How does a small helical protein hold on to a surface that is part grease and part charge? This site on the DUF2383 domain-containing protein from Chondromyces mixes exposed hydrophobic side chains with glutamates and arginines. A binder has to cover the former without stranding the latter away from water or a partner.

The target's sequence is: MAIMGNDKTVIDLLNELIELEYEAIEAYEAAVGRVEESRDRARIQGFLGEHLRQVRELCALVRQLGGEPASASDLKQMLKRGKVVIVGLFGDRPVLEAMKVNEAESERLHERIAARPGLPDAVRLVLRKHLATEHRHHDWIVDRLDAGAGLLRL

The starting binder, 70 residues long, is: MKEEEKKKLLKEAEEVEKALFEIAIKELKELFKSGKATIAKVRRIFRAFERSLRVLESVLERMLKEVEER

All structures here are computed, so every effect on binding is a prediction and none is a measurement. Each step makes substitutions in the incumbent, the best binder so far, and is judged against it.

Will Glu27Val/Arg51Glu/Arg54Leu let the binder engage the target more strongly? No, less strongly, the prediction says. The original residues form salt bridges with the target's Arg81, Glu23 and Glu105, respectively. None of the replacements can do that, and Glu51 would bring acid toward acid. The variant has no reliable pose, so this explanation is an inference.

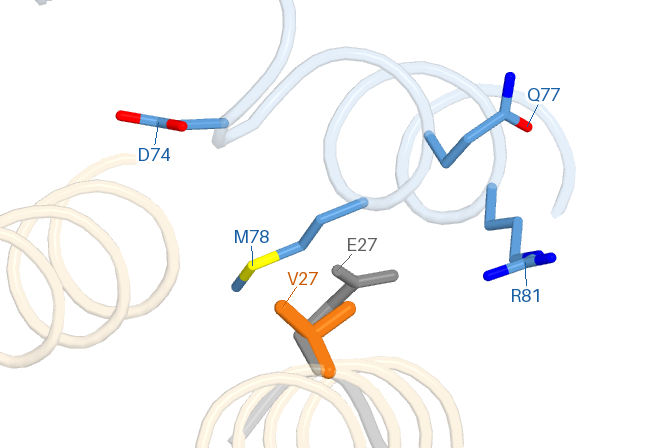
Glu27Val, with the variant laid onto the earlier design's pose, near the target's Asp74, Gln77, Met78 and Arg81; in all close-ups the old side chain is gray, the new one orange and the target's residues blue. These views use one predicted model apiece and draw its polar contacts as dashes; a bond that most other predictions lack is treated as absent in the text.

Does Leu9Met/Glu12Ala/Leu60Phe strengthen binding? No, predicted binding gets weaker. The binder's Glu12 and Leu60 rest against Phe90 in a target loop, and Leu9 grazes it. Afterward, Met9 and Phe60 make no lasting contact, while Ala12 only brushes the target's Gly88 and Leu89. Uncovering the aromatic ring may be the cost.

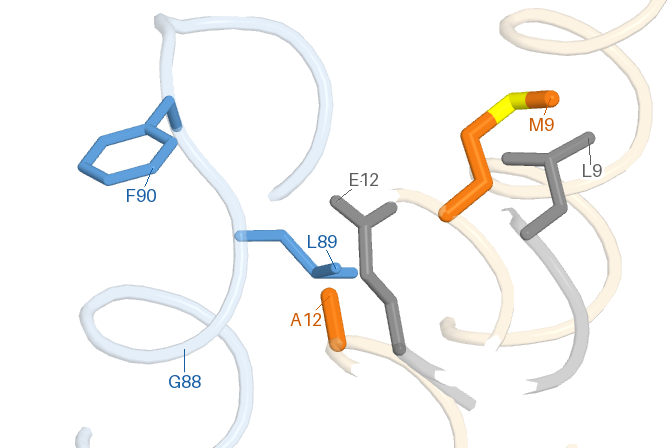
Glu12Ala and Leu9Met beside the target's Gly88, Leu89 and Phe90.

Does Glu15Met/Arg54Gln/Ser58Pro weaken binding? Yes, the model says it does, greatly, and finds no dependable pose. The binder's Glu15 is peripheral, but Arg54 pairs with the target's Glu105, and Ser58 hydrogen-bonds to the target's Glu97 and Lys100. Glutamine lacks the charge, while proline lacks the hydroxyl and probably distorts the binder's second helix.

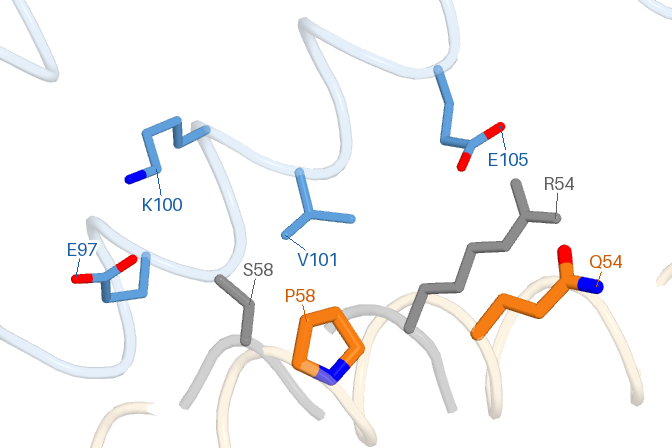
Ser58Pro and Arg54Gln with the target's Glu97, Lys100, Val101 and Glu105.

Is Glu27Asp likely to be harmful to binding? No, it is predicted to be beneficial. Aspartate, one methylene shorter, keeps the salt bridge to the target's Arg81 but leaves Met78, and the pose shifts. The binder's Val16, Leu20 and Ala48 now meet the target's Gly88, Val84 and Arg81, respectively, while some other contacts lapse. The shorter acid may let the helices settle more comfortably. This becomes the incumbent.

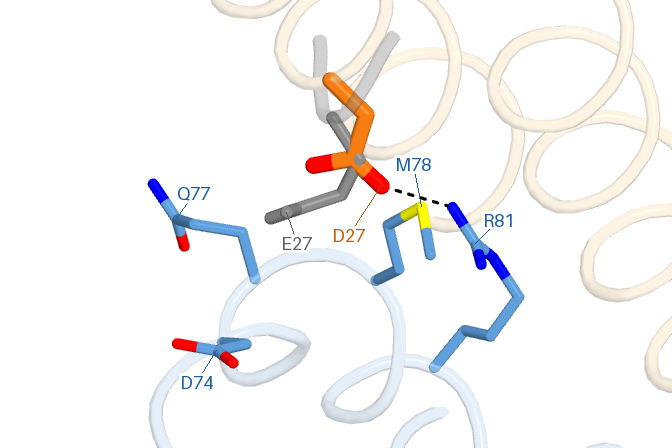
Glu27Asp with the target's Asp74, Gln77, Met78 and Arg81.

Is Lys26Glu/Arg44Phe/Met63Glu something I'd regret ordering? Probably; predicted binding gets much worse. The binder's Phe44 reaches the target's Leu75 and Leu79 but lies against Glu19 without arginine's salt bridge. Its Glu63 trades packing against the target's Arg93 and Pro94 for a bridge to Arg93, and its Glu26 finds no stable partner. The lost charge pair and thinner packing are both plausible causes.

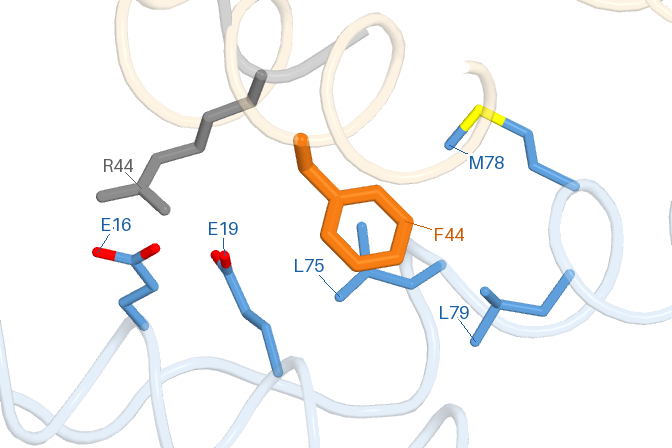
Arg44Phe among the target's Glu16, Glu19, Leu75, Met78 and Leu79.

How is the thermodynamic favourability of binding affected by Glu12Met/Met63Leu/Glu66Asp? It is predicted to go down. The binder's Met12 adds the target's Leu89 to its Phe90 contact, and Asp66 still pairs with the target's Arg93. However, Leu63 touches only Pro94 of the target, and the binder's Ser58 loses its hydrogen bond to Glu97 opposite. Those losses may outweigh the extra hydrophobic contact.

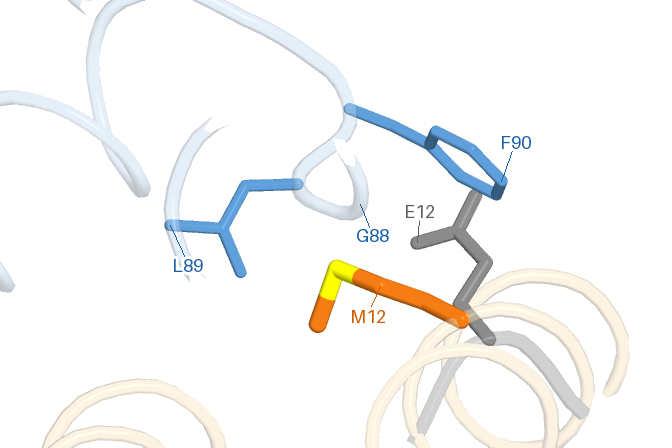
Glu12Met beside the target's Gly88, Leu89 and Phe90.

Will Val16Ile/Asp27Glu/Met63Glu let the binder engage more strongly? No, far less strongly in the model. The pose shifts, and the binder's residue 16 moves from the target's Val85 and Gly88 to Leu89 and Phe90. Its Glu27 regains the target's Met78, while its Glu63 bridges to Arg93 but leaves Pro94. Undoing the favourable aspartate is one suspect, and Met63Glu, present in an earlier large loss, is another.

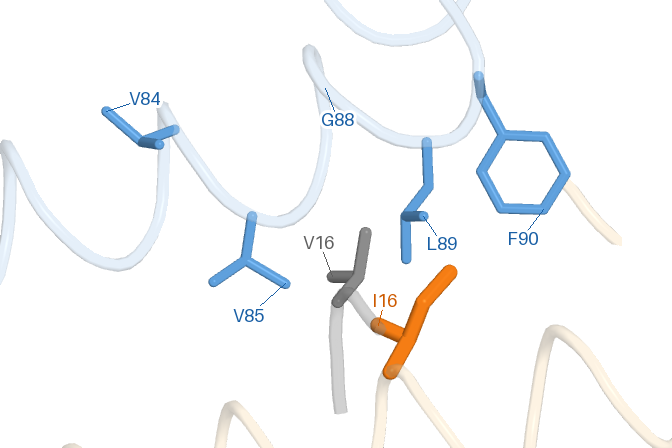
Val16Ile with the target's Val84, Val85, Gly88, Leu89 and Phe90.

Does Ala48Ile strengthen binding? No, predicted binding stays about the same. Alanine touches the target's Arg81, and the larger isoleucine reaches Met78 as well. There is apparently room for it, but added contact need not mean added affinity. The incumbent keeps alanine.

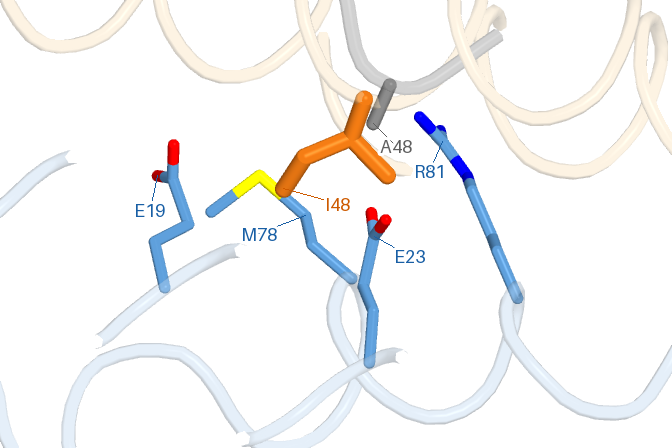
Ala48Ile with the target's Glu19, Glu23, Met78 and Arg81.

Does Val55Thr weaken binding? No, binding looks unaffected in the prediction. Threonine has nearly valine's shape and sits against the same target residues, Val85, Ala98 and Val101. Shape seems to matter more here than one hydroxyl. With nothing gained, valine stays.

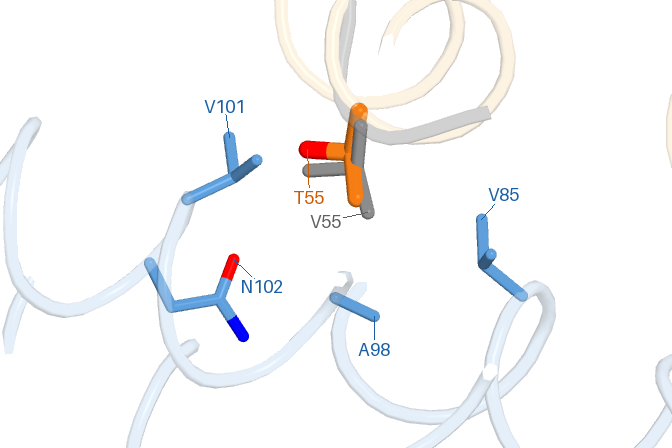
Val55Thr with the target's Val85, Ala98, Val101 and Asn102.

Is Arg62Glu likely to be harmful to binding? Yes, the model finds it harmful. The binder's Arg62 lies near the target's positive Arg93 and Lys100, but it forms a salt bridge with Glu97 and leans on Leu145. Glutamate loses both interactions and puts a negative charge beside Glu97. The direct partner appears to count for more than the surrounding charges.

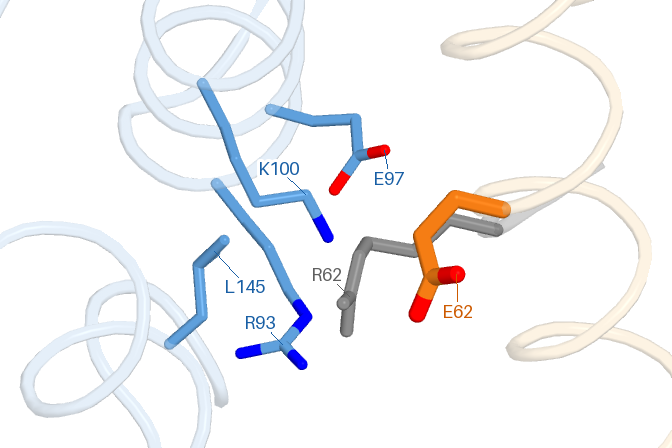
Arg62Glu with the target's Arg93, Glu97, Lys100 and Leu145.

Is Arg62Tyr something I'd regret ordering? Probably; binding is predicted to get worse. Tyrosine keeps contact with the target's Glu97 and Leu145 and hydrogen-bonds to Arg93, but cannot form the salt bridge. The binder's Val59 also parts from the target's Pro94. Since a neutral residue loses ground too, the positive charge itself probably matters.

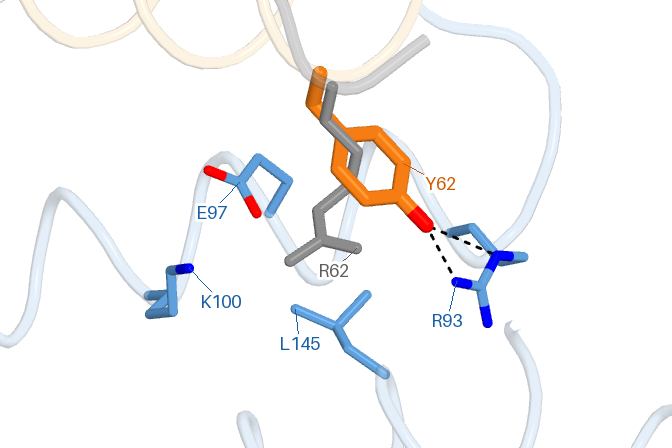
Arg62Tyr with the target's Arg93, Glu97, Lys100 and Leu145.

What does Arg51Gln/Arg62Gln/Glu66Asn do to the favourability of binding? The computed favourability drops sharply, and the binder cannot be placed with confidence. Neutral amides replace the side chains that pair with the target's Glu23, Glu97 and Arg93, respectively. Amides can hydrogen-bond, but that is presumably a poor exchange for complementary charges along the second helix.

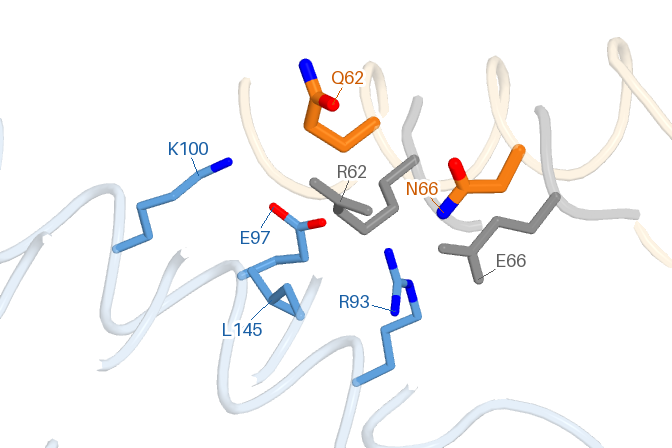
Arg62Gln and Glu66Asn with the target's Arg93, Glu97, Lys100 and Leu145.

Will Val16Ile/Ile23Glu/Arg44Lys let the binder engage more strongly? Yes, more strongly, by prediction. The binder's Ile16 keeps the target's Val85 and Gly88 and adds Leu89. Its Lys44 preserves the bridge to the target's Glu19 and adds Met78. Its Glu23 gives up isoleucine's packing against the target's Arg81, only skimming Lys80, Arg81 and Val84, though an acid may suit those basic neighbours. The credit cannot be divided, and all three substitutions enter the incumbent.

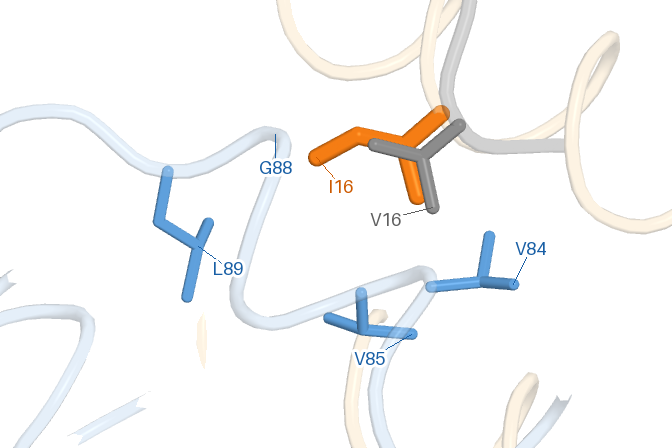
Val16Ile with the target's Val84, Val85, Gly88 and Leu89.

Does Glu23Ile/Lys26Glu/Asp27Glu strengthen binding? No, modelled binding gets much weaker. The binder's Ile23 rests on the target's Met78 and Arg81. Its Glu26 takes over the bridge to Arg81, leaving Glu27 against the target's Leu75 and Met78. The pose shifts, and the binder's Leu20 loses the target's Val84 and Val85. Again the longer acid at position 27 accompanies a different, less favoured seating.

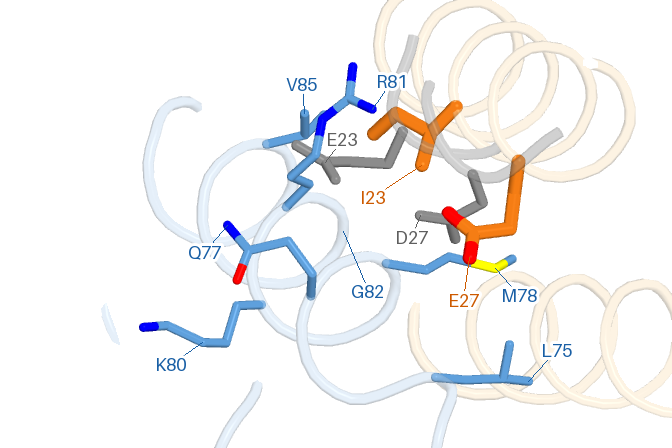
Glu23Ile and Asp27Glu with the target's Leu75, Gln77, Met78, Lys80, Arg81, Gly82 and Val85.

Does Glu23Gln/Ala48Gln/Leu56Phe weaken binding? Yes, severely, according to the model, which yields no trustworthy pose. The binder's Glu23 and Leu56 make only glancing contacts, and Ala48 sits against the target's Arg81. Since isoleucine fits at 48, size alone is an unlikely problem there. A buried amide, the lost acid or a crowded ring at 56 could be responsible, but the contacts cannot say.

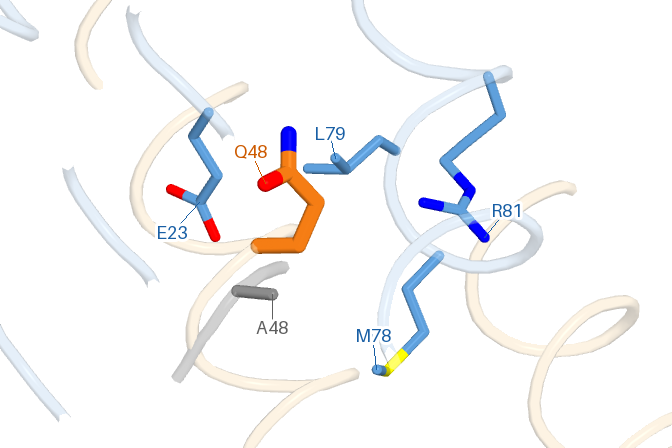
Ala48Gln with the target's Glu23, Met78, Leu79 and Arg81.

Is Arg62Glu likely to be harmful in the present incumbent? Yes, it is again predicted to be harmful. The bridge to the target's Glu97 and the Leu145 contact disappear. The binder's Glu62 and Glu66 both lie near that acid, and its Ser58 stops hydrogen-bonding to it. The preference for arginine thus survives the changes elsewhere.

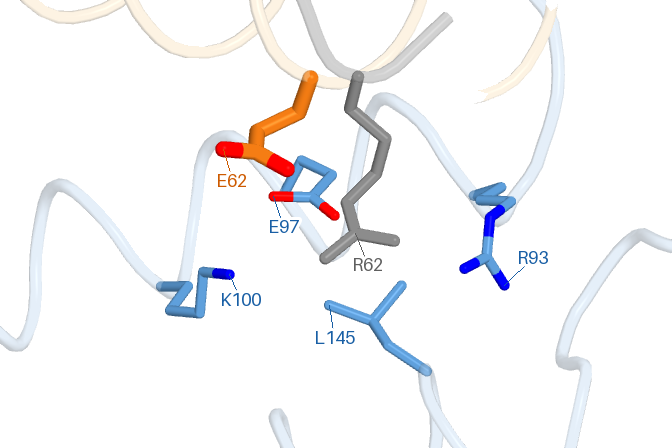
Arg62Glu beside the target's Arg93, Glu97, Lys100 and Leu145.

Is Glu23Trp/Arg51Phe/Leu56Met something I'd regret ordering? Probably; computed binding gets far worse. The binder's Trp23 spreads over the target's Arg81, Val84 and Val85, while Met56 just brushes the target's Ile86 and Phe90. Its Phe51 reaches the target's Leu79, Val101 and Asn102 but lies against Glu23 with no charge to offer. The pose shifts, and the binder's Lys44 loses its bridge to the target's Glu19. Aromatic surface seems not to repay the broken charge pairs.

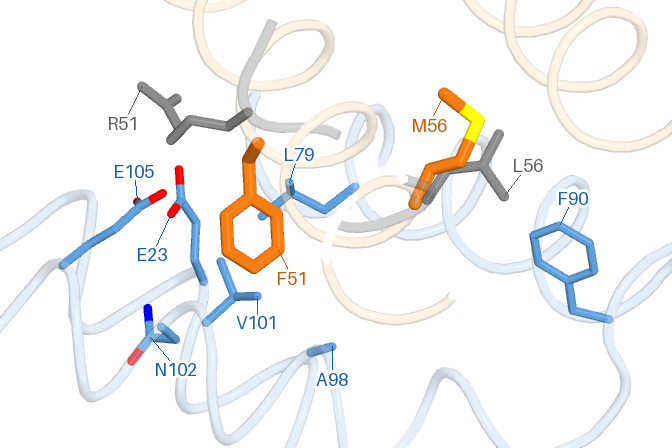
Arg51Phe and Leu56Met with the target's Glu23, Leu79, Phe90, Ala98, Val101, Asn102 and Glu105.

How is the favourability of binding affected by Lys44Gly/Arg51Lys/Glu66Gln? It falls steeply in the prediction, and no convincing pose emerges. Glycine removes the partner of the target's Glu19 and may loosen the helix, while glutamine removes the charge facing the target's Arg93. Lysine stays positive but may not pair with the target's Glu23 as arginine does. Any of these could contribute.

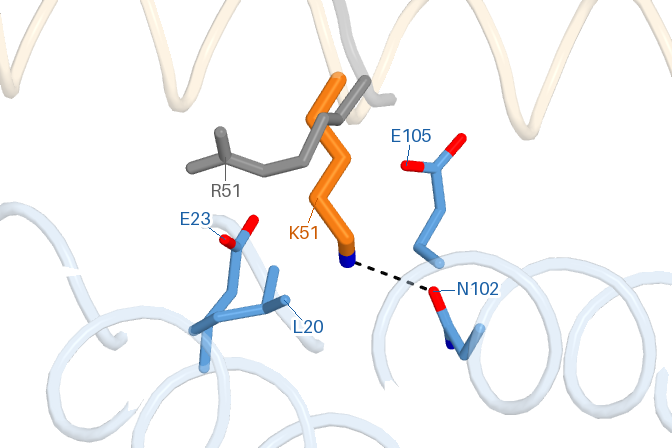
Arg51Lys with the target's Leu20, Glu23, Asn102 and Glu105.

Will Leu20Ile/Ile45Val/Ala48Ile let the binder engage more strongly? Yes, more strongly, the model predicts. The binder's Ile20 narrows its contacts to the target's Val85. Its Val45 keeps the target's Met78 but loses a backbone hydrogen bond to Arg81, and its Ile48 meets the target's Glu23, Met78 and Arg81. The binder's own Glu23 now forms a salt bridge with Arg81. Ala48Ile alone was neutral in an earlier incumbent, so it may benefit from reshaped neighbours, or the gain may come from the other substitutions. All three are kept.

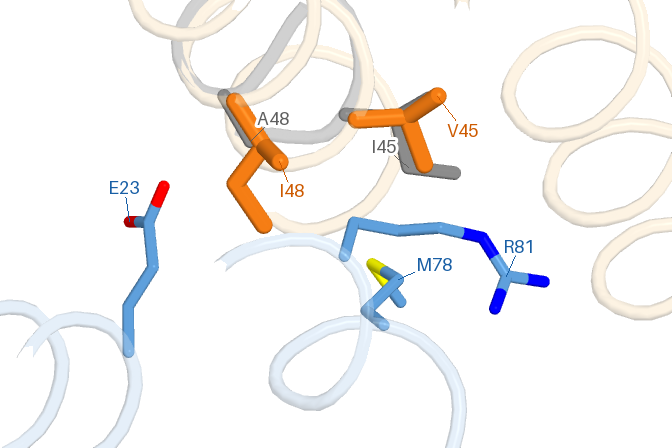
Ala48Ile and Ile45Val with the target's Glu23, Met78 and Arg81.

This design is the best overall, with a confidently modelled interface and far better predicted binding than the start. It carries Val16Ile/Leu20Ile/Ile23Glu/Glu27Asp/Arg44Lys/Ile45Val/Ala48Ile.

Its sequence is: MKEEEKKKLLKEAEEIEKAIFEEAIKDLKELFKSGKATIAKVRKVFRIFERSLRVLESVLERMLKEVEER

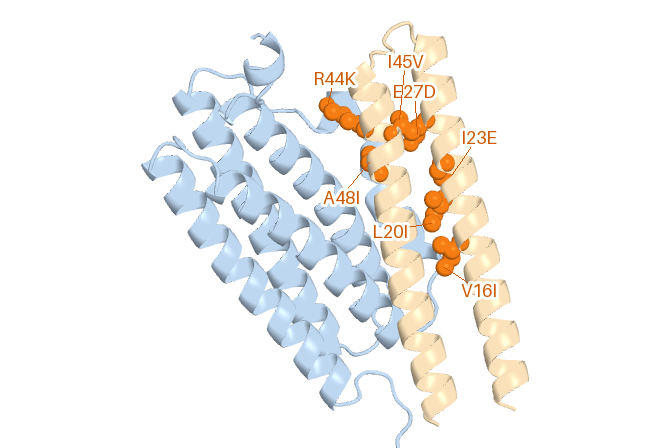
The whole final complex, with the target pale blue, the binder pale orange and the side chains that differ from the start as orange spheres.

So what does this target want? The predictions favour compact aliphatic side chains over its hydrophobic patches: binder Ile16 and Ile20 on the target's Val85, Val45 and Ile48 on its Met78, and Val55 and Val59 along its Ala98 region, with threonine tolerated at 55. They also favour keeping binder Met63 against the target's Pro94 and binder Ser58 hydrogen-bonded to its Glu97.

Around that packing, they favour matched charges. Binder Glu23 and Asp27 meet the target's Arg81, and binder Glu66 meets its Arg93. Binder Lys44, Arg51, Arg54 and Arg62 answer the target's Glu19, Glu23, Glu105 and Glu97, respectively. Single substitutions support Asp27 and Arg62 most directly, while the other charges change only in combinations. The predictions argue against neutralising or reversing these charges, lengthening the acid at 27, trading salt bridges for aromatic bulk, and putting proline or glycine into the binding helix.